Engineer: The target is an archaeal molybdopterin synthase sulfur carrier subunit: MNIKIRAFGRYKDLMGKSEIKIKLKKGKTIWDVIDLLTEKYPILEKEKRFIIVSRNHTYASLETKLQDGDVITIFPPIVSGG

The starting binder is an antibody Fv: VH: EVQLVESGGGLVQPGGSLRLSCAASEFISSIPHMSWVRQAPGKGLEWVSVIYDDGDTDYADSVKGRFTISRDSSKNTLYLQMNSLRAEDTAVYYCARVTSSGYFDYWGQGTLVTVSS VL: DIQMTQPPSPLFASVGDRVTITCRASQSIYPFLAWYQQKPGKAPKLLIYKASTLESGVPSRFSGSGSETEFTLTISSLQPDDFATYYCQQANEDSDTFGQGTKVEIK

What is the site like?

Analyst: It combines a strand running into a lysine-rich loop (K25, K26, K28), nearby K65, and a helix where acidic D32, D35 and E39 surround L36. Binder residues are marked HC or LC for heavy or light chain and numbered sequentially along each. All structures and binding changes here are computed, not observed.

Engineer: If we make HC D56E, HC S100A and LC F32Y, do we lose affinity?

Analyst: Yes, predicted affinity falls sharply. Originally, HC D56 forms a salt bridge with target K26, HC S100 hydrogen-bonds backbone to backbone with target K28, and LC F32 rests against target L24, K28, D32 and L36. The variant cannot be placed reliably, and no single substitution can be blamed.

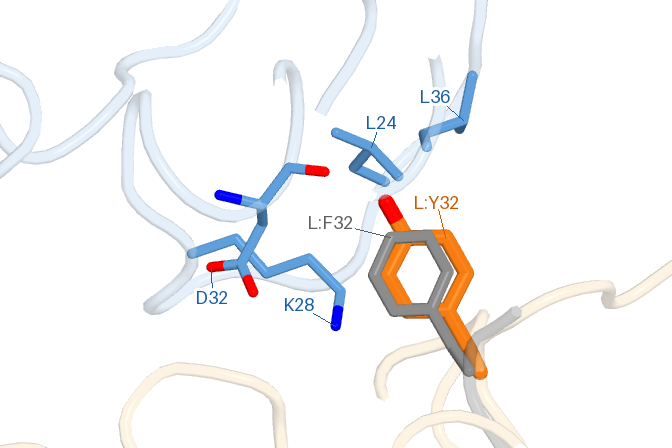
LC F32Y overlaid on the earlier pose, with the old side chain gray, the new one orange, and target L24, K28, D32 and L36 blue. The close-ups each come from a single predicted structure, whose polar contacts are dashed; the discussion ignores those that don't recur across predictions.

Engineer: Is the effect of HC S101P on affinity positive, negative, or null?

Analyst: Strongly negative, by prediction. This CDR-H3 serine hydrogen-bonds to target D32 and, through its backbone, to target K28. The variant has no dependable pose. Proline lacks the hydroxyl and constrains the backbone, so it may disrupt both interactions.

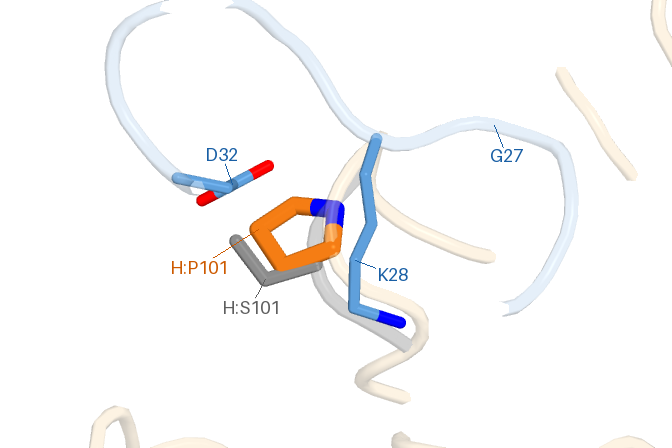
HC S101P beside target G27, K28 and D32.

Engineer: Would LC F32L make the binder better?

Analyst: Probably not; it looks far worse, and its placement is uncertain. Leucine remains hydrophobic, but presumably cannot cover target L24, K28, D32 and L36 as the broad ring in CDR-L1 does.

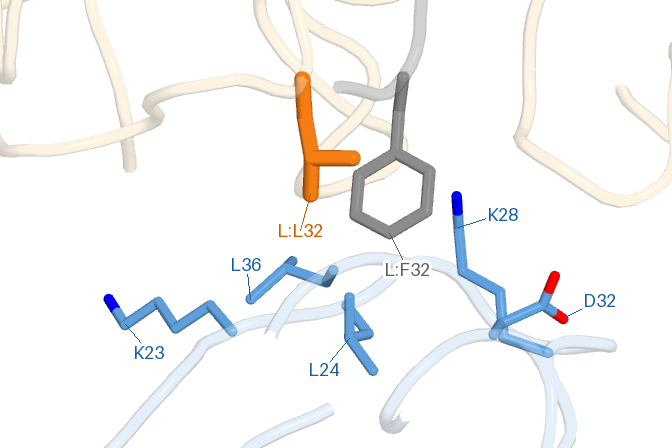
LC F32L with target L24, K28, D32 and L36.

Engineer: Describe the change in predicted affinity resulting from HC Y52I.

Analyst: Predicted affinity falls. The CDR-H2 tyrosine lies against target K26. No clear binding mode emerges for isoleucine, but a flat ring plausibly supports lysine's long side chain better than a short, branched group.

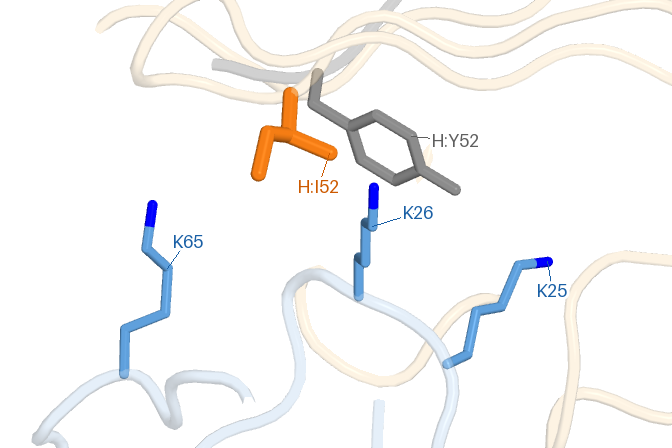
HC Y52I near target K25, K26 and K65.

Engineer: What is the expected affinity change for the variant with LC Y30S, LC E93Y and LC D94L?

Analyst: A decrease. LC Y30 touches and hydrogen-bonds to target E39, while the acidic CDR-L3 residues only graze the lysine loop. Losing the ring or the negative charge could matter, but without a trustworthy pose the cause stays open.

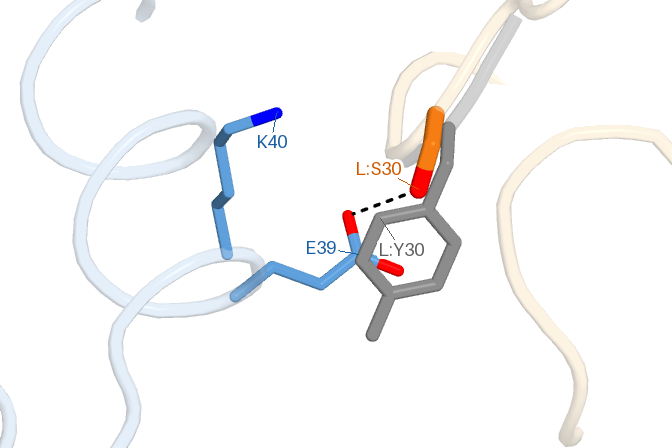
LC Y30S beside target E39 and K40.

Engineer: If we make HC Y52D, HC S100Y and LC A91Y, do we lose affinity?

Analyst: Yes, modelled affinity drops steeply. The ring against target K26 disappears, and bulky side chains arrive at HC 100 and LC 91, whose backbones bond to target K28 in the current lead. The new geometry is unresolved, and these effects cannot be separated.

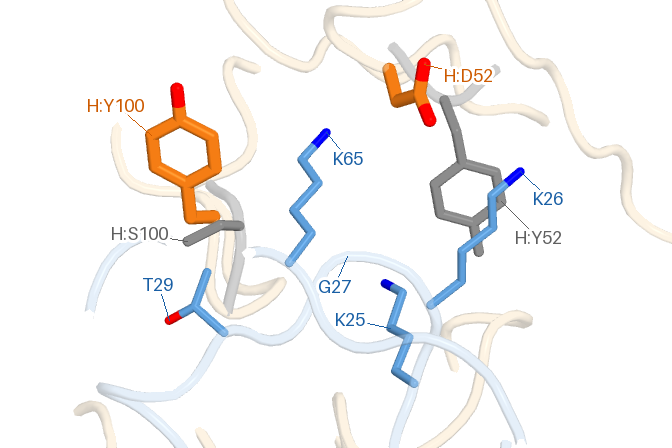
HC S100Y and HC Y52D with target K25, K26, G27, T29 and K65.

Engineer: Is the combined effect of HC S100D, LC K50H and LC A91D positive, negative, or null?

Analyst: The prediction is strongly negative, with no reliable pose. Histidine would probably weaken the salt bridge from LC K50 to target D35, and the aspartates might disturb the backbone bonds to target K28. The starting design remains the current lead.

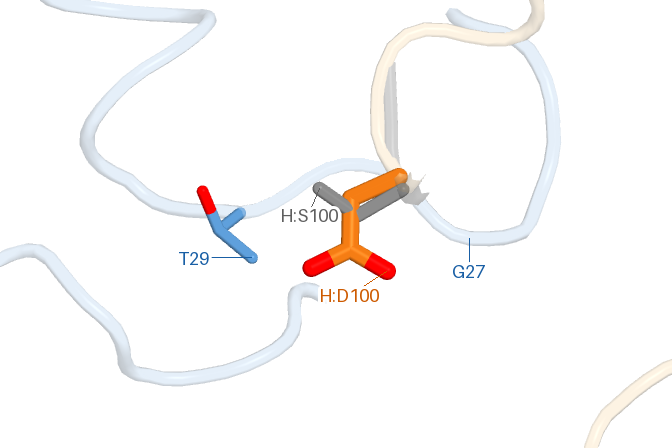
HC S100D overlaid on the earlier pose, near target G27 and T29.

Engineer: Would HC D54Y, LC P31F and LC E93H make the binder better?

Analyst: Probably, yes; predicted binding improves, and this becomes the current lead. HC 54 trades a salt bridge with target K26 for packing against target K65. LC F31 keeps proline's contacts with target L36 and E39 and also reaches D35, while LC 93 still only brushes target K25.

Elsewhere, LC Y30 gains contacts with target I22 and K23, and LC N92 with target L24, although HC S100 loses its backbone bond. Broader packing may explain the gain, but credit belongs to the whole set.

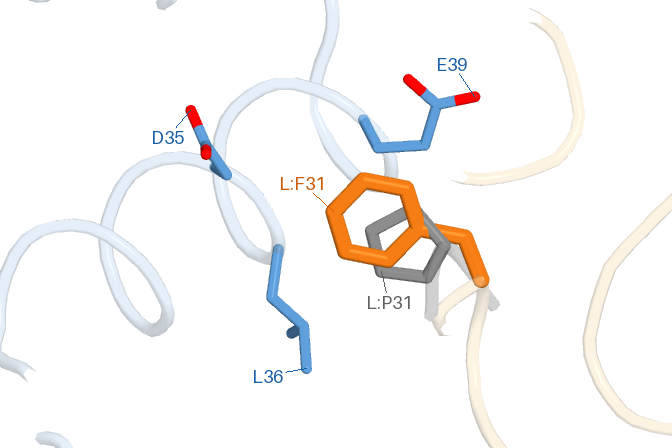
LC P31F with target D35, L36 and E39.

Engineer: Describe the change in predicted affinity resulting from LC A91Y, LC H93V and LC S95P.

Analyst: Predicted affinity rises, and all three substitutions carry forward. LC 91 keeps its backbone bond to target K28, LC V93 now leans on target K23, and LC 95 makes no lasting contact before or after.

HC S100 regains its bond to target K28, HC S101 adds one there, and LC N92 pairs with the backbone of target K25. Some contacts from LC Y30 and N92 to the target strand disappear. The loops may be better seated, though no substitution is isolated.

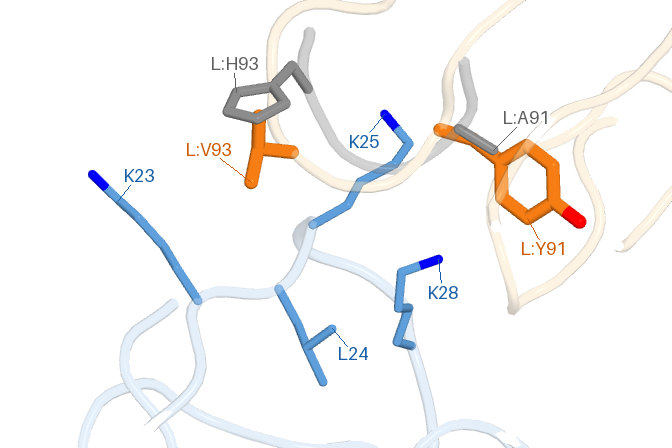
LC A91Y and LC H93V with target K23, L24, K25 and K28.

Engineer: What is the expected affinity change for the LC F31S variant?

Analyst: None to speak of, so the current lead stays. Serine replaces the ring's packing on the helix with a hydrogen bond to target E39, and HC Y54 loses touch with target K65. The polar contact may compensate; the ring appears dispensable here.

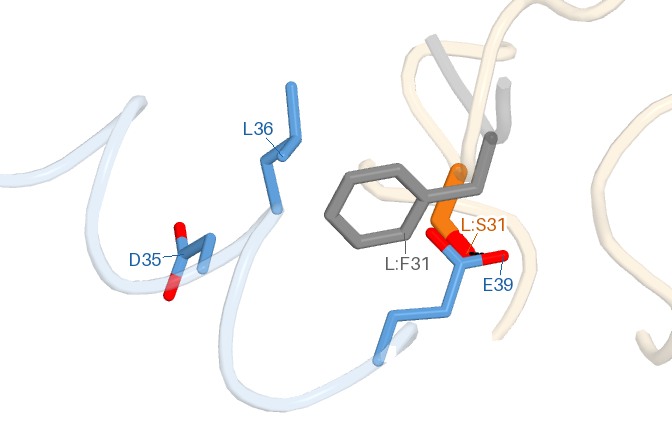
LC F31S beside target D35, L36 and E39.

Engineer: If we make HC Y54W, LC Y91F and LC D94S, do we lose affinity?

Analyst: Yes, computed affinity falls. In the current lead, HC Y54 touches target K26 and K65; tryptophan adds target G27. LC F91 retains the backbone bond. However, LC D94 by now packs and forms a salt bridge with target K25 and bonds to the backbone of target K26, whereas serine hardly reaches K25.

HC S101 also loses a bond to target K28. These losses may outweigh new links from HC G102 to target K25 and LC K50 to target D32, but this step cannot apportion blame.

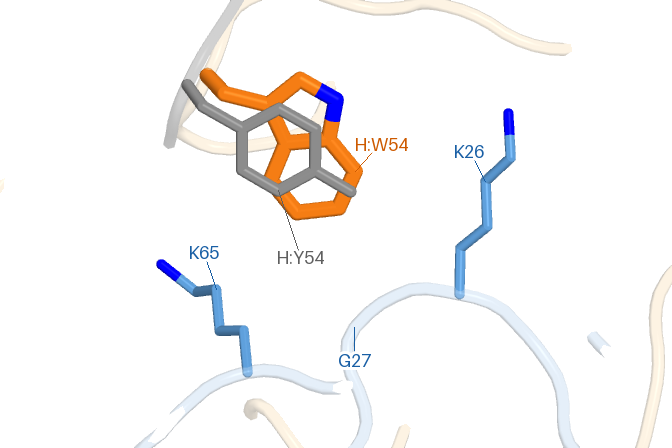
HC Y54W with target K26, G27 and K65.

Engineer: Is the effect of LC Y91S on affinity positive, negative, or null?

Analyst: Negative, by a large predicted margin. Its own backbone bond to target K28 survives, but HC S100 and S101 lose bonds to that lysine, and LC V93 leaves target K23. Alanine serves in earlier leads, which also lack some of these contacts, so the tyrosine may brace its neighbours in this arrangement.

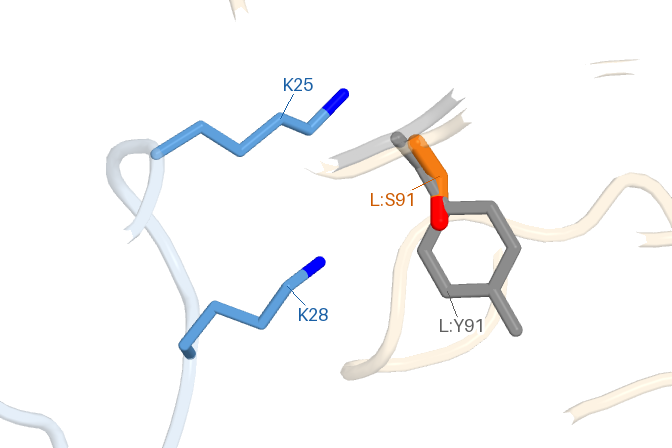
LC Y91S near target K25 and K28.

Engineer: Would HC Y52D alone make the binder better?

Analyst: Probably not; it looks much worse in the prediction. Aspartate gains a salt bridge to target K26, but the ring's packing goes, HC Y54 parts from target K26 and K65, and HC S101 loses a bond to target K28. Matching the charge apparently cannot replace the ring's support.

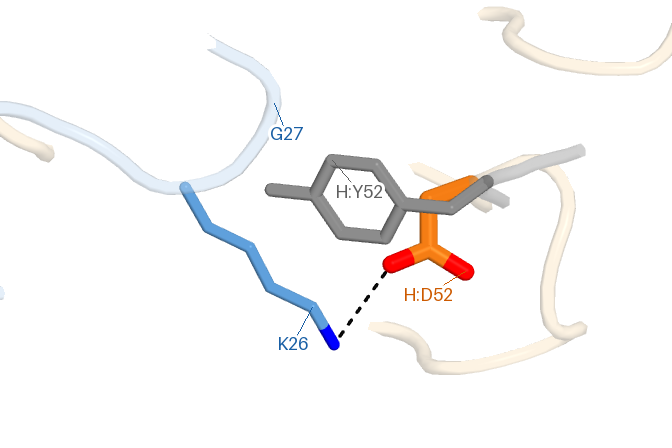
HC Y52D beside target K26 and G27.

Engineer: Describe the change in predicted affinity resulting from LC F31R, LC V93S and LC D94W.

Analyst: Predicted affinity falls a long way, and no convincing pose remains. This step removes side chains that meet the target's helix, K23 and K25, respectively. Losing an acid and adding arginine may suit the lysine-rich site poorly, but that is inference.

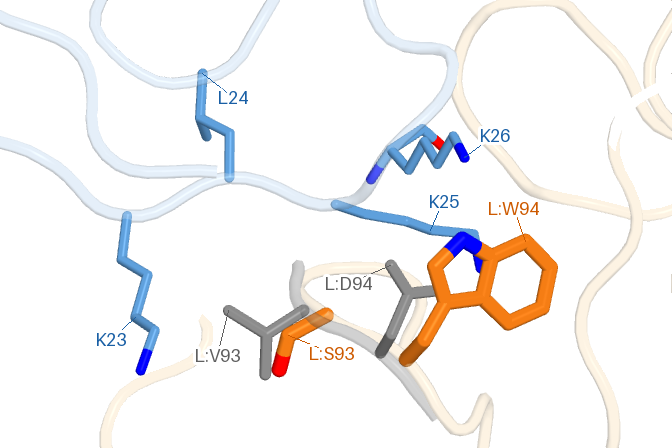
LC D94W and LC V93S overlaid on the earlier pose, with target K23, L24, K25 and K26.

Engineer: What is the expected affinity change for the LC F32W variant?

Analyst: An increase, making it the current lead. Tryptophan meets the same target residues as phenylalanine, L24, K28, D32 and L36, so the contacts alone do not explain the gain. Its larger ring system probably fills the patch more fully, consistent with the loss on leucine.

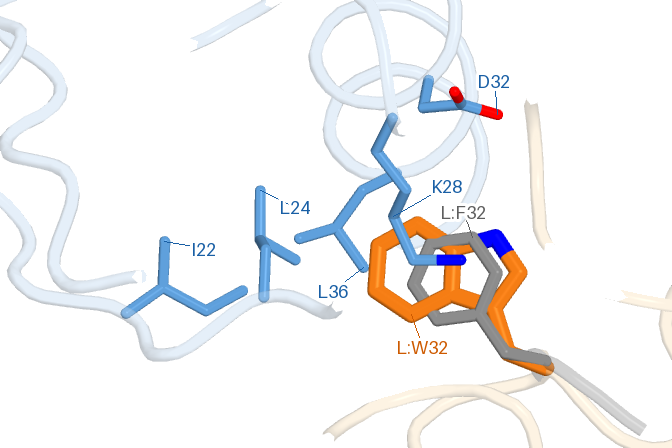
LC F32W with target I22, L24, K28, D32 and L36.

Engineer: Which design is best overall?

Analyst: The one carrying HC D54Y with LC P31F, F32W, A91Y, E93V and S95P, predicted to bind far better than the start: VH: EVQLVESGGGLVQPGGSLRLSCAASEFISSIPHMSWVRQAPGKGLEWVSVIYDYGDTDYADSVKGRFTISRDSSKNTLYLQMNSLRAEDTAVYYCARVTSSGYFDYWGQGTLVTVSS VL: DIQMTQPPSPLFASVGDRVTITCRASQSIYFWLAWYQQKPGKAPKLLIYKASTLESGVPSRFSGSGSETEFTLTISSLQPDDFATYYCQQYNVDPDTFGQGTKVEIK

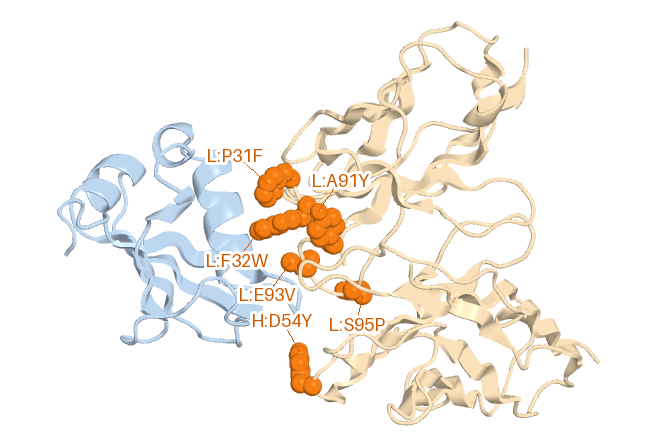
The whole final complex, with the target pale blue, the binder pale orange, and side chains that differ from the start as orange spheres.

Engineer: What does this target want from a binder?

Analyst: The predictions most clearly favor tryptophan at LC 32 between the target's strand and helix, tyrosine at HC 52 against target K26, and tyrosine at LC 91, apparently supporting the bonds around target K28. HC S100, HC S101 and LC N92 supply hydrogen bonds to the lysine loop.

The favored design also pairs LC D94 and D96 with target K25, HC D53 with target K65, and LC K50 with target D35, though none is tested alone. LC 31 accepts phenylalanine or serine.

The predictions argue against proline at HC 101, serine at LC 91, and smaller, nonaromatic side chains at LC 32 or HC 52, even when the exchange offers a salt bridge.